# Side-chain recognition between a nanobody and a KH domain protein

A helical surface that mixes hydrocarbon with charge poses a double problem: a binder must cover the nonpolar side chains without stranding the charged ones away from water. The K Homology (KH) domain-containing protein from Candidatus Pacearchaeota presented such a site, made mostly of helices and their neighboring loops. The binder was a nanobody of 118 residues.

Target sequence: MIRKIDMQHMRYLNLFSKITKINTQHCFIYNGQIIFVVPGSMVSRAIGDNGKNIRRISEVLNRKVKVVMTPDGIKDAEKFISTIIYPAQLKSVEVKDNILIINAGQQNKAMLIGRNKVRLDEMKEIVKSYFGKEVKVV

Starting nanobody: QVQLVESGGGLVQAGGSLRLSCVVSGSISSNNVMGWYRQAPGKQRELVAAIDSNDKASYVDSVKGRFTISKDNAKKTVYLQMNSLKPEDTADYFCNLLNVLDPEGSVWGQGTQVTVSS

Computed backbone of the complex, before any changes:
Amino acid sequence: MIRKIDMQHMRYLNLFSKITKINTQHCFIYNGQIIFVVPGSMVSRAIGDNGKNIRRISEVLNRKVKVVMTPDGIKDAEKFISTIIYPAQLKSVEVKDNILIINAGQQNKAMLIGRNKVRLDEMKEIVKSYFGKEVKVV
Amino acid sequence: QVQLVESGGGLVQAGGSLRLSCVVSGSISSNNVMGWYRQAPGKQRELVAAIDSNDKASYVDSVKGRFTISKDNAKKTVYLQMNSLKPEDTADYFCNLLNVLDPEGSVWGQGTQVTVSS
Repeated sequence: MIRKIDMQHMRYLNLFSKITKINTQHCFIYNGQIIFVVPGSMVSRAIGDNGKNIRRISEVLNRKVKVVMTPDGIKDAEKFISTIIYPAQLKSVEVKDNILIINAGQQNKAMLIGRNKVRLDEMKEIVKSYFGKEVKVV
Repeated sequence: QVQLVESGGGLVQAGGSLRLSCVVSGSISSNNVMGWYRQAPGKQRELVAAIDSNDKASYVDSVKGRFTISKDNAKKTVYLQMNSLKPEDTADYFCNLLNVLDPEGSVWGQGTQVTVSS
């Protein structure tokens, strides 16, 4: 898969590596937050004692920062998406062929789509990158 | 409310073994990562080992091959098996429950002292 990494993403990844000593190639923006993806066993190192590492990263970047666990394939899609969108919620995730269907429920659907479909477009990029699927929110 | 209670610390000679236990009261979710930290006198607290909800473990280099973290979900207990102990392992050992979604709100136990004599 061809990964699109601009200079801003490289800045995020380099800072993350310096502070946490974890080399990840996976970060993205969702809902104004910088999200770093690490194996679940590395989450404690990434976050640091009482959150000190993510707090330091957030201070340097002047942005909210979140760490999420690497999905182990499509079976982890619901958990992965749920942690990305938190505190917003979903009811379920279902995969049919090339489409990942997020069942949000009526009230959460608007939150997942976002103003001018911005959050939906962000989620489409994330799901394509991690699972190779298109996204539908119902 | 979640509480963590450590046990199993004590005095042991170098080369010996100890098993630490951490009993969790309250709810544990798939967003939780459990770990062991240690703090020697005058030093900052440092991560020793962590285990996620899928039983994937990680360790700092100084304990790899000697320490094993594990858990028993039915007993809500996390263990740290410490083998081939060295005087440098002397520290207060703390159990930690980290919620990935609220990392500053993690829960700590009171600690259990491990002393390794030469």

Every structure described here, and every gain, loss or lack of effect, came from computation rather than measurement. Each mutant was compared with the reference, the best design up to that point. Substitutions always refer to the nanobody, numbered sequentially rather than by an antibody scheme.

## 1. Y59->H + L98->I

Y59, in CDR2, only grazed target R45, whereas L98, in CDR3, lay against target V43, S44 and I47. Predicted affinity was lower, and the starting design remained the reference. The mutant could not be placed reliably, leaving its contacts unknown. Isoleucine branches closer to the backbone than leucine and may have fitted this patch less well, although the histidine could also have contributed.

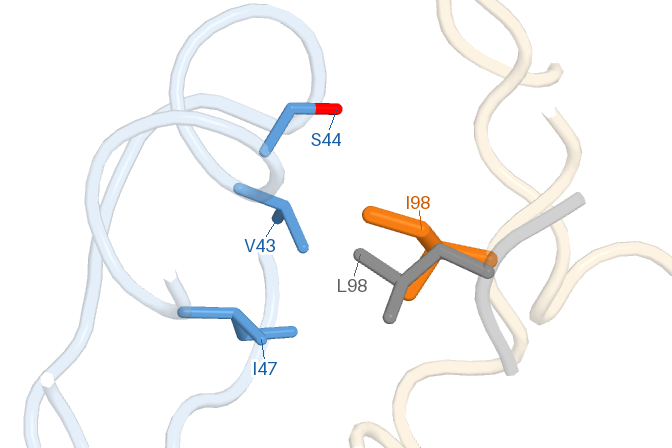
L98->I beside target V43, S44 and I47, with the old side chain in gray, the new one in orange and target residues in blue. In every panel, a dashed line is a polar contact in that particular model; the text follows the consensus of the predictions, so the two can differ.

## 2. S30->G + E104->Y

The backbone of S30, in CDR1, made a hydrogen bond to target K79, and E104, in CDR3, formed a salt bridge with target R55. The calculation strongly disfavored this mutant and gave no dependable binding mode. Glycine retains the backbone groups, but tyrosine cannot supply glutamate's negative charge, making loss of the ion pair the more evident explanation.

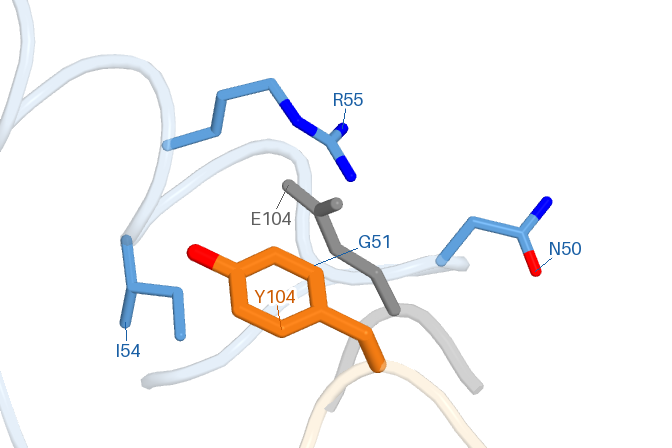
E104->Y near target N50, G51, I54 and R55.

## 3. A50->H + K56->N

Both CDR2 residues made only marginal contact, A50 with target S41 and S44, and K56 with target S41. The result was a large predicted loss, with the geometry of the complex unresolved. A lightly touching residue need not have room to grow, and an imidazole ring may have crowded the space occupied by alanine's methyl group. Removing the lysine's charge was another possible cost.

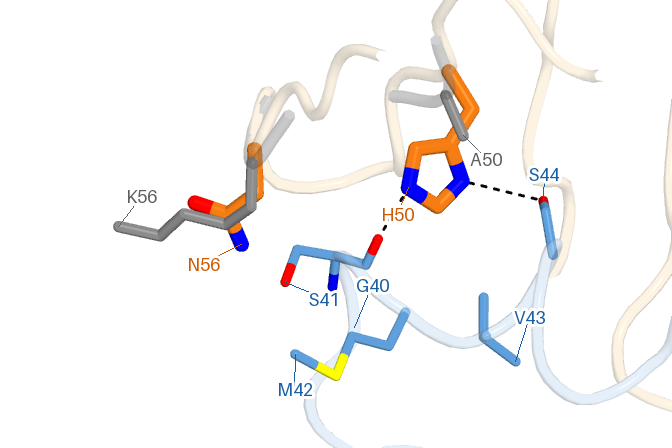
A50->H + K56->N beside target residues G40 through S44.

## 4. L98->S + L101->F

These CDR3 leucines covered separate patches: L98 met target V43, S44 and I47, while L101 met target T83 and Y86. Replacing them was predicted to destabilize the complex severely, and no trustworthy arrangement emerged. Serine presumably gave up much of the nonpolar contact at position 98, while a rigid ring may have suited position 101 poorly. The two effects could not be separated.

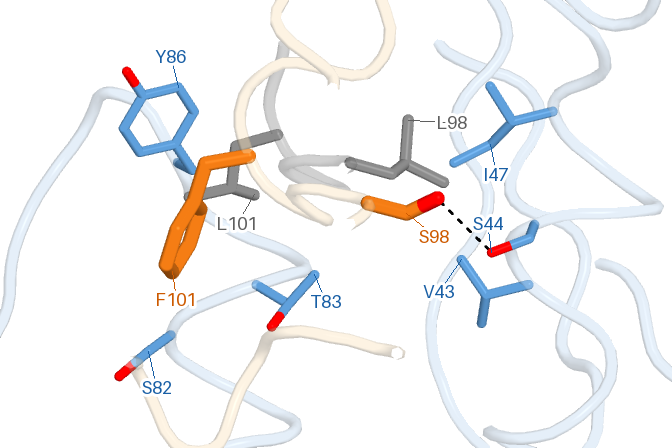
L98->S + L101->F with target V43, S44, I47, S82, T83 and Y86.

## 5. S30->N + S58->G

S30 reached target K79 through its backbone. S58, in CDR2, rested against target S41 and hydrogen-bonded to that residue's backbone. The combination was expected to hurt, and its placement on the target was uncertain. Glycine removed a hydroxyl and asparagine enlarged a CDR1 side chain, but neither could be singled out as the cause.

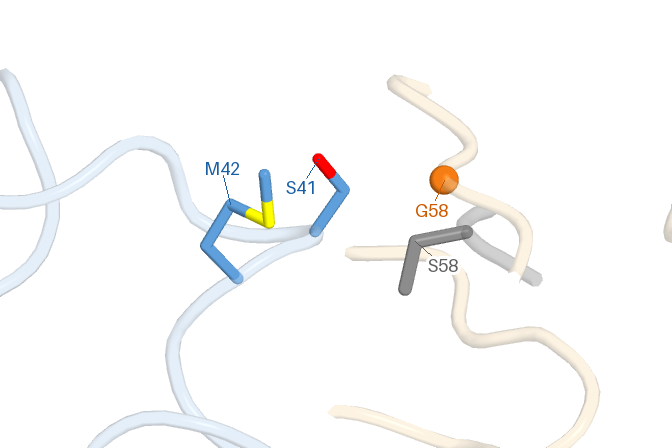
S58->G next to target S41 and M42.

## 6. S53->H + L101->W

S53, in CDR2, was hydrogen-bonded to target K79, and L101 leaned on target T83 and Y86. Predicted affinity fell.

In the model, H53 lay against K79 and hydrogen-bonded to target D76, as did nanobody N54. W101 kept the leucine's partners, extended to target S82 and made a hydrogen bond to T83. These richer contacts did not explain the loss. Strain, or the cost of stripping water from polar groups, may have outweighed them.

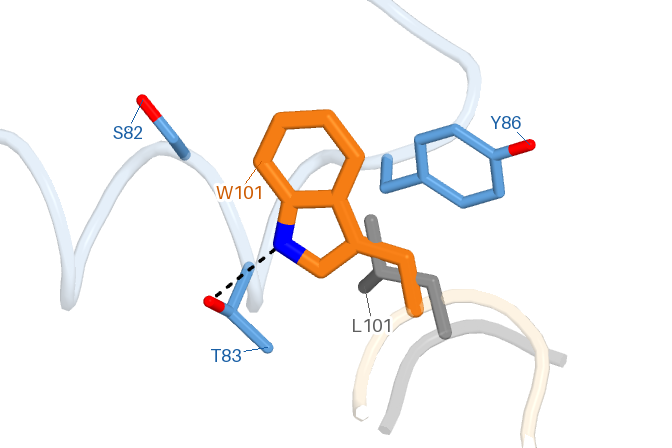
L101->W against target S82, T83 and Y86.

## 7. S58->T + Y59->A

S58 touched target S41 and bonded to its backbone, while the neighboring Y59 brushed target R45. This mutant was disfavored by the calculation, which found no convincing orientation for it. Threonine preserves a hydroxyl but adds a methyl group that might not have fitted. Alternatively, the tyrosine ring may have supported the nanobody's own structure despite its faint contact with the target.

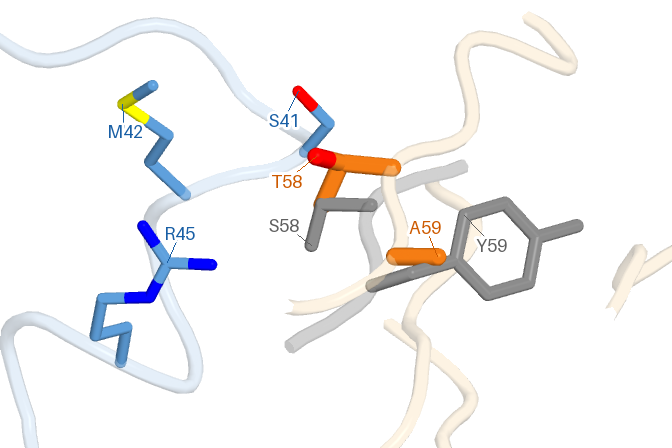
S58->T + Y59->A near target S41, M42 and R45.

## 8. K56->Y + E104->Y

K56 sat at the fringe of target S41, and E104 was paired with target R55. Exchanging both charges for tyrosine gave much lower predicted affinity and no reliable model of the interface. E104->Y had now accompanied a large loss with two different partners. That pointed to a need for the salt bridge, although the substitution was never examined alone.

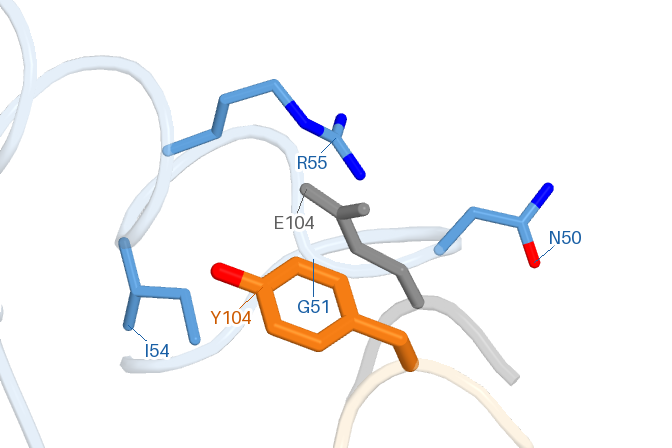
E104->Y with target R55 and nearby N50, G51 and I54.

## 9. S30->A + S53->G

Both serines were hydrogen-bonded to target K79, S30 by way of its backbone. Removing their hydroxyls was expected to hurt considerably, and the mutant's binding mode was left in doubt. Alanine could in principle keep the backbone bond. Glycine at position 53, however, offered no side chain to the lysine and may also have loosened CDR2.

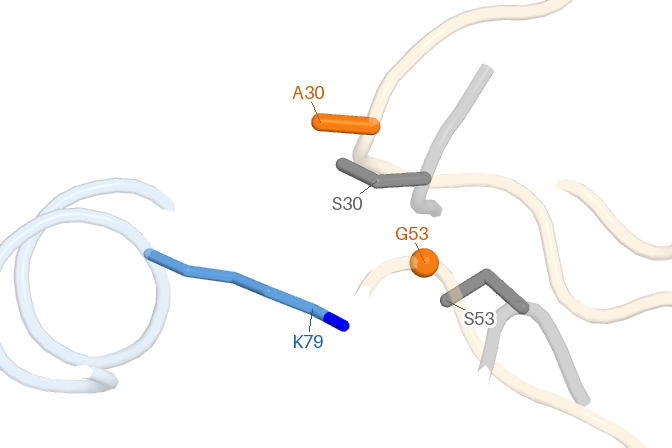
S30->A + S53->G around target K79.

## 10. N31->F + S58->G

N31, in CDR1, only skimmed target M69, K79 and T83, while S58 held its contact and hydrogen bond with target S41. The calculation favored this mutant, and it became the reference, with both substitutions carried forward.

F31 settled against target K79 and S82, whereas G58 retained just a trace of contact with S41. Elsewhere, nanobody A50 closed against S41 and N54 gained a hydrogen bond to target D76. Nanobody L47 lost contact with target S44, and D52 lost its bond to the S41 backbone.

A lysine has a long hydrocarbon stem, which plausibly made a good surface for the phenyl ring. S58->G had also appeared in the disfavored mutant 5, suggesting that F31 drove the predicted gain, but its partner there was different and the credit remained unproven.

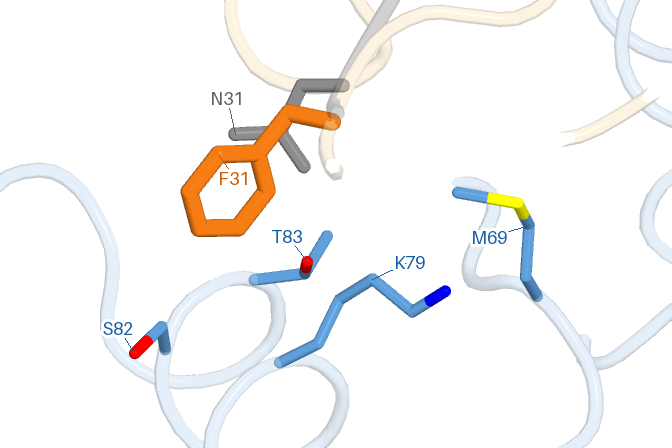
N31->F among target M69, K79, S82 and T83.

## 11. S53->T + L98->F

In the new reference, S53 still bonded to target K79, and L98 sat by target V43, S44 and I47. A large predicted loss followed, without a credible structure for the complex. Threonine's extra methyl may have contributed. Still, isoleucine, serine and phenylalanine at position 98 had all appeared in disfavored mutants, consistent with a patch that required leucine's shape as well as its hydrophobicity.

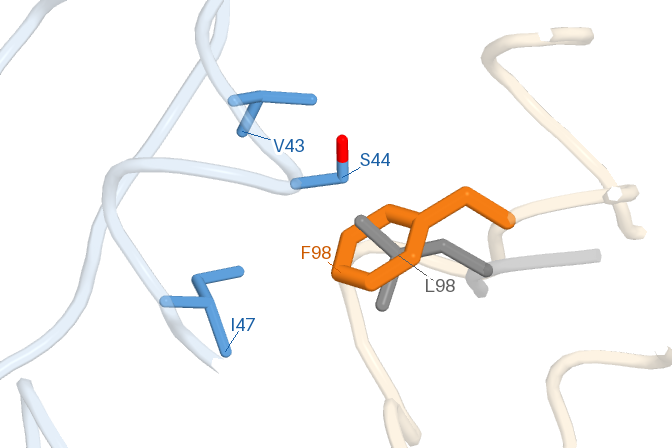
L98->F beside target V43, S44 and I47.

## 12. D52->A + S53->N

These adjacent CDR2 residues contacted target G40 and K79, respectively. Their replacement was predicted to destabilize the complex greatly, and the new contacts could not be established. Alanine removed a negative charge from the neighborhood of the target lysine, while asparagine moved the polar group at position 53 farther from the backbone. Either might have disturbed the loop's fit.

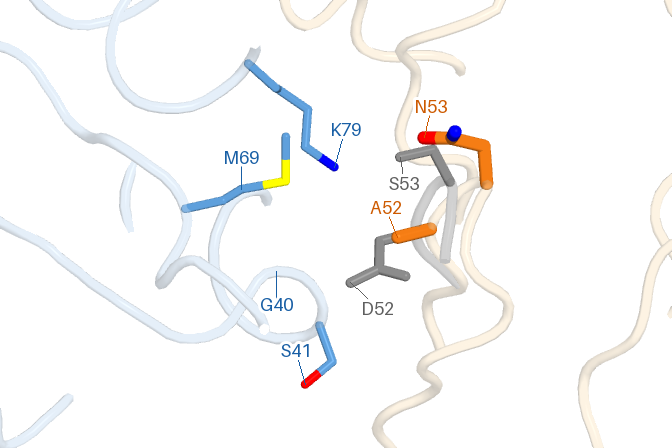
D52->A + S53->N laid onto the earlier design's pose, with target G40, S41, M69 and K79.

## 13. N54->P + V100->L

N54, in CDR2, was hydrogen-bonded to target D76, and V100, in CDR3, contacted target M69. Predicted affinity was much higher, and this mutant became the reference, keeping all four accumulated substitutions.

L100 spanned target V43 and M69, while P54 had no persistent contact with the target. Nanobody S30 recovered its backbone bond to K79, L47 returned to target S44, and D52 shifted from target G40 to M69. The A50 contact with S41 and the S53 bond to K79 both disappeared.

Leucine's longer reach probably filled the nonpolar patch better, and proline may have stiffened CDR2 in a useful conformation. Their shares were not separable, but together they showed that a predicted gain could accompany the loss of particular hydrogen bonds.

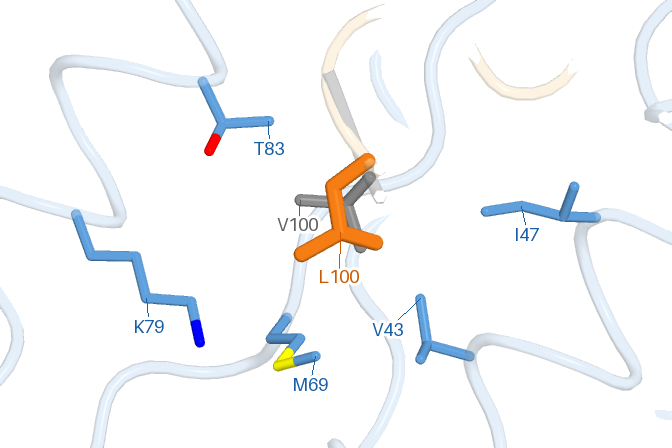
V100->L among target V43, I47, M69, K79 and T83.

## 14. F31->L + L101->V

F31 covered target K79 and S82, beside the T83 and Y86 surface occupied by L101. The calculation heavily disfavored the pair and could not settle on an interface. Both replacements were hydrophobic but smaller, so they may have left gaps along the same stretch of the target.

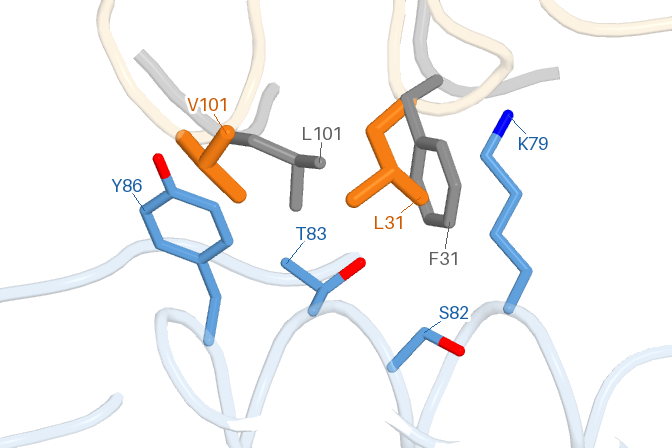
F31->L + L101->V along target K79, S82, T83 and Y86.

## 15. L101->T + S106->N

L101 rested on target T83 and Y86, while S106, also in CDR3, made glancing contact with target N50. Predicted affinity dropped sharply, and the modelled placement was unreliable. Threonine is shorter and more polar than leucine and probably covered the tyrosine poorly, though asparagine could have added to the loss.

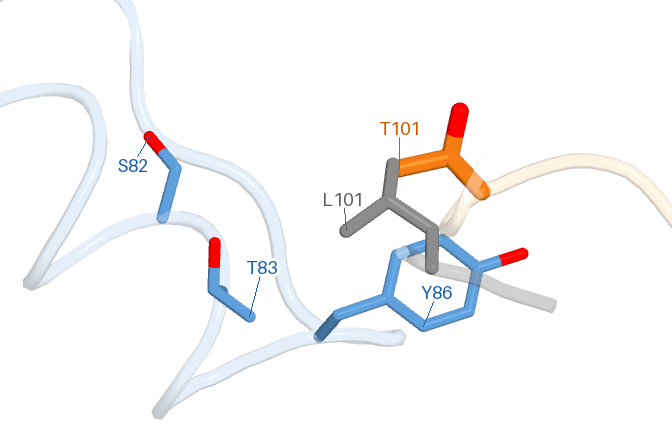
L101->T laid onto the earlier design's pose, with target S82, T83 and Y86.

## The resulting design and the preferences of the site

Mutant 13 was the best overall. It carried N31->F + N54->P + S58->G + V100->L, with a confidently modelled interface and a large predicted gain over the start.

Final nanobody: QVQLVESGGGLVQAGGSLRLSCVVSGSISSFNVMGWYRQAPGKQRELVAAIDSPDKAGYVDSVKGRFTISKDNAKKTVYLQMNSLKPEDTADYFCNLLNLLDPEGSVWGQGTQVTVSS

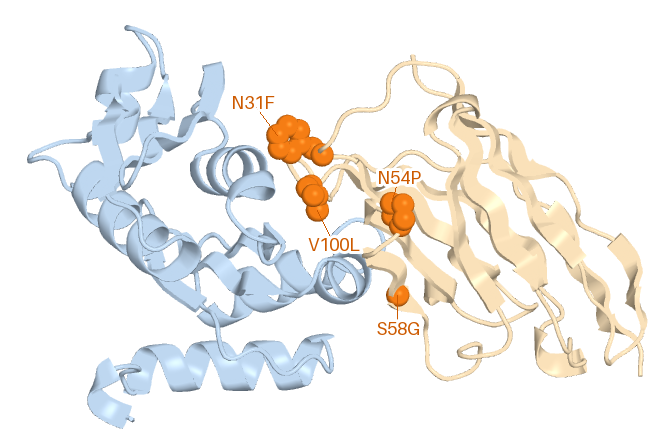
The whole final complex, with the target in pale blue, the nanobody in pale orange and the changed side chains as orange spheres.

The predictions favored closely fitted nonpolar side chains in CDR3: L98 against target S44 and I47, L100 against V43 and M69, L101 against T83 and Y86, and P103 against I47 and I54. In CDR1, they favored an aromatic ring at position 31 over target K79 and S82, with V33 meeting target V43.

Complementary charges accompanied this packing. In the final model, nanobody E104 paired with target R55, D52 with target K79, and K56 with target D72 and D76. The backbones of S30 and Y59 bonded to target K79 and R45, respectively. The framework also took part: nanobody R45 paired with target D49, L47 lay against target S44 and R45, and W108 met target D49 and N50. Proline at 54 and glycine at 58 belonged to the favored combination, perhaps for their effect on loop shape.

The calculations argued against larger or smaller replacements for L98 and L101, a shrunken side chain at 31, bulk at 50, and removal of the charges at 52, 56 and 104. Every mutant altered at S30, S53 or Y59 was also disfavored. Because substitutions came in pairs, these warnings were firmest where different partners gave the same predicted direction, as at positions 98, 101 and 104.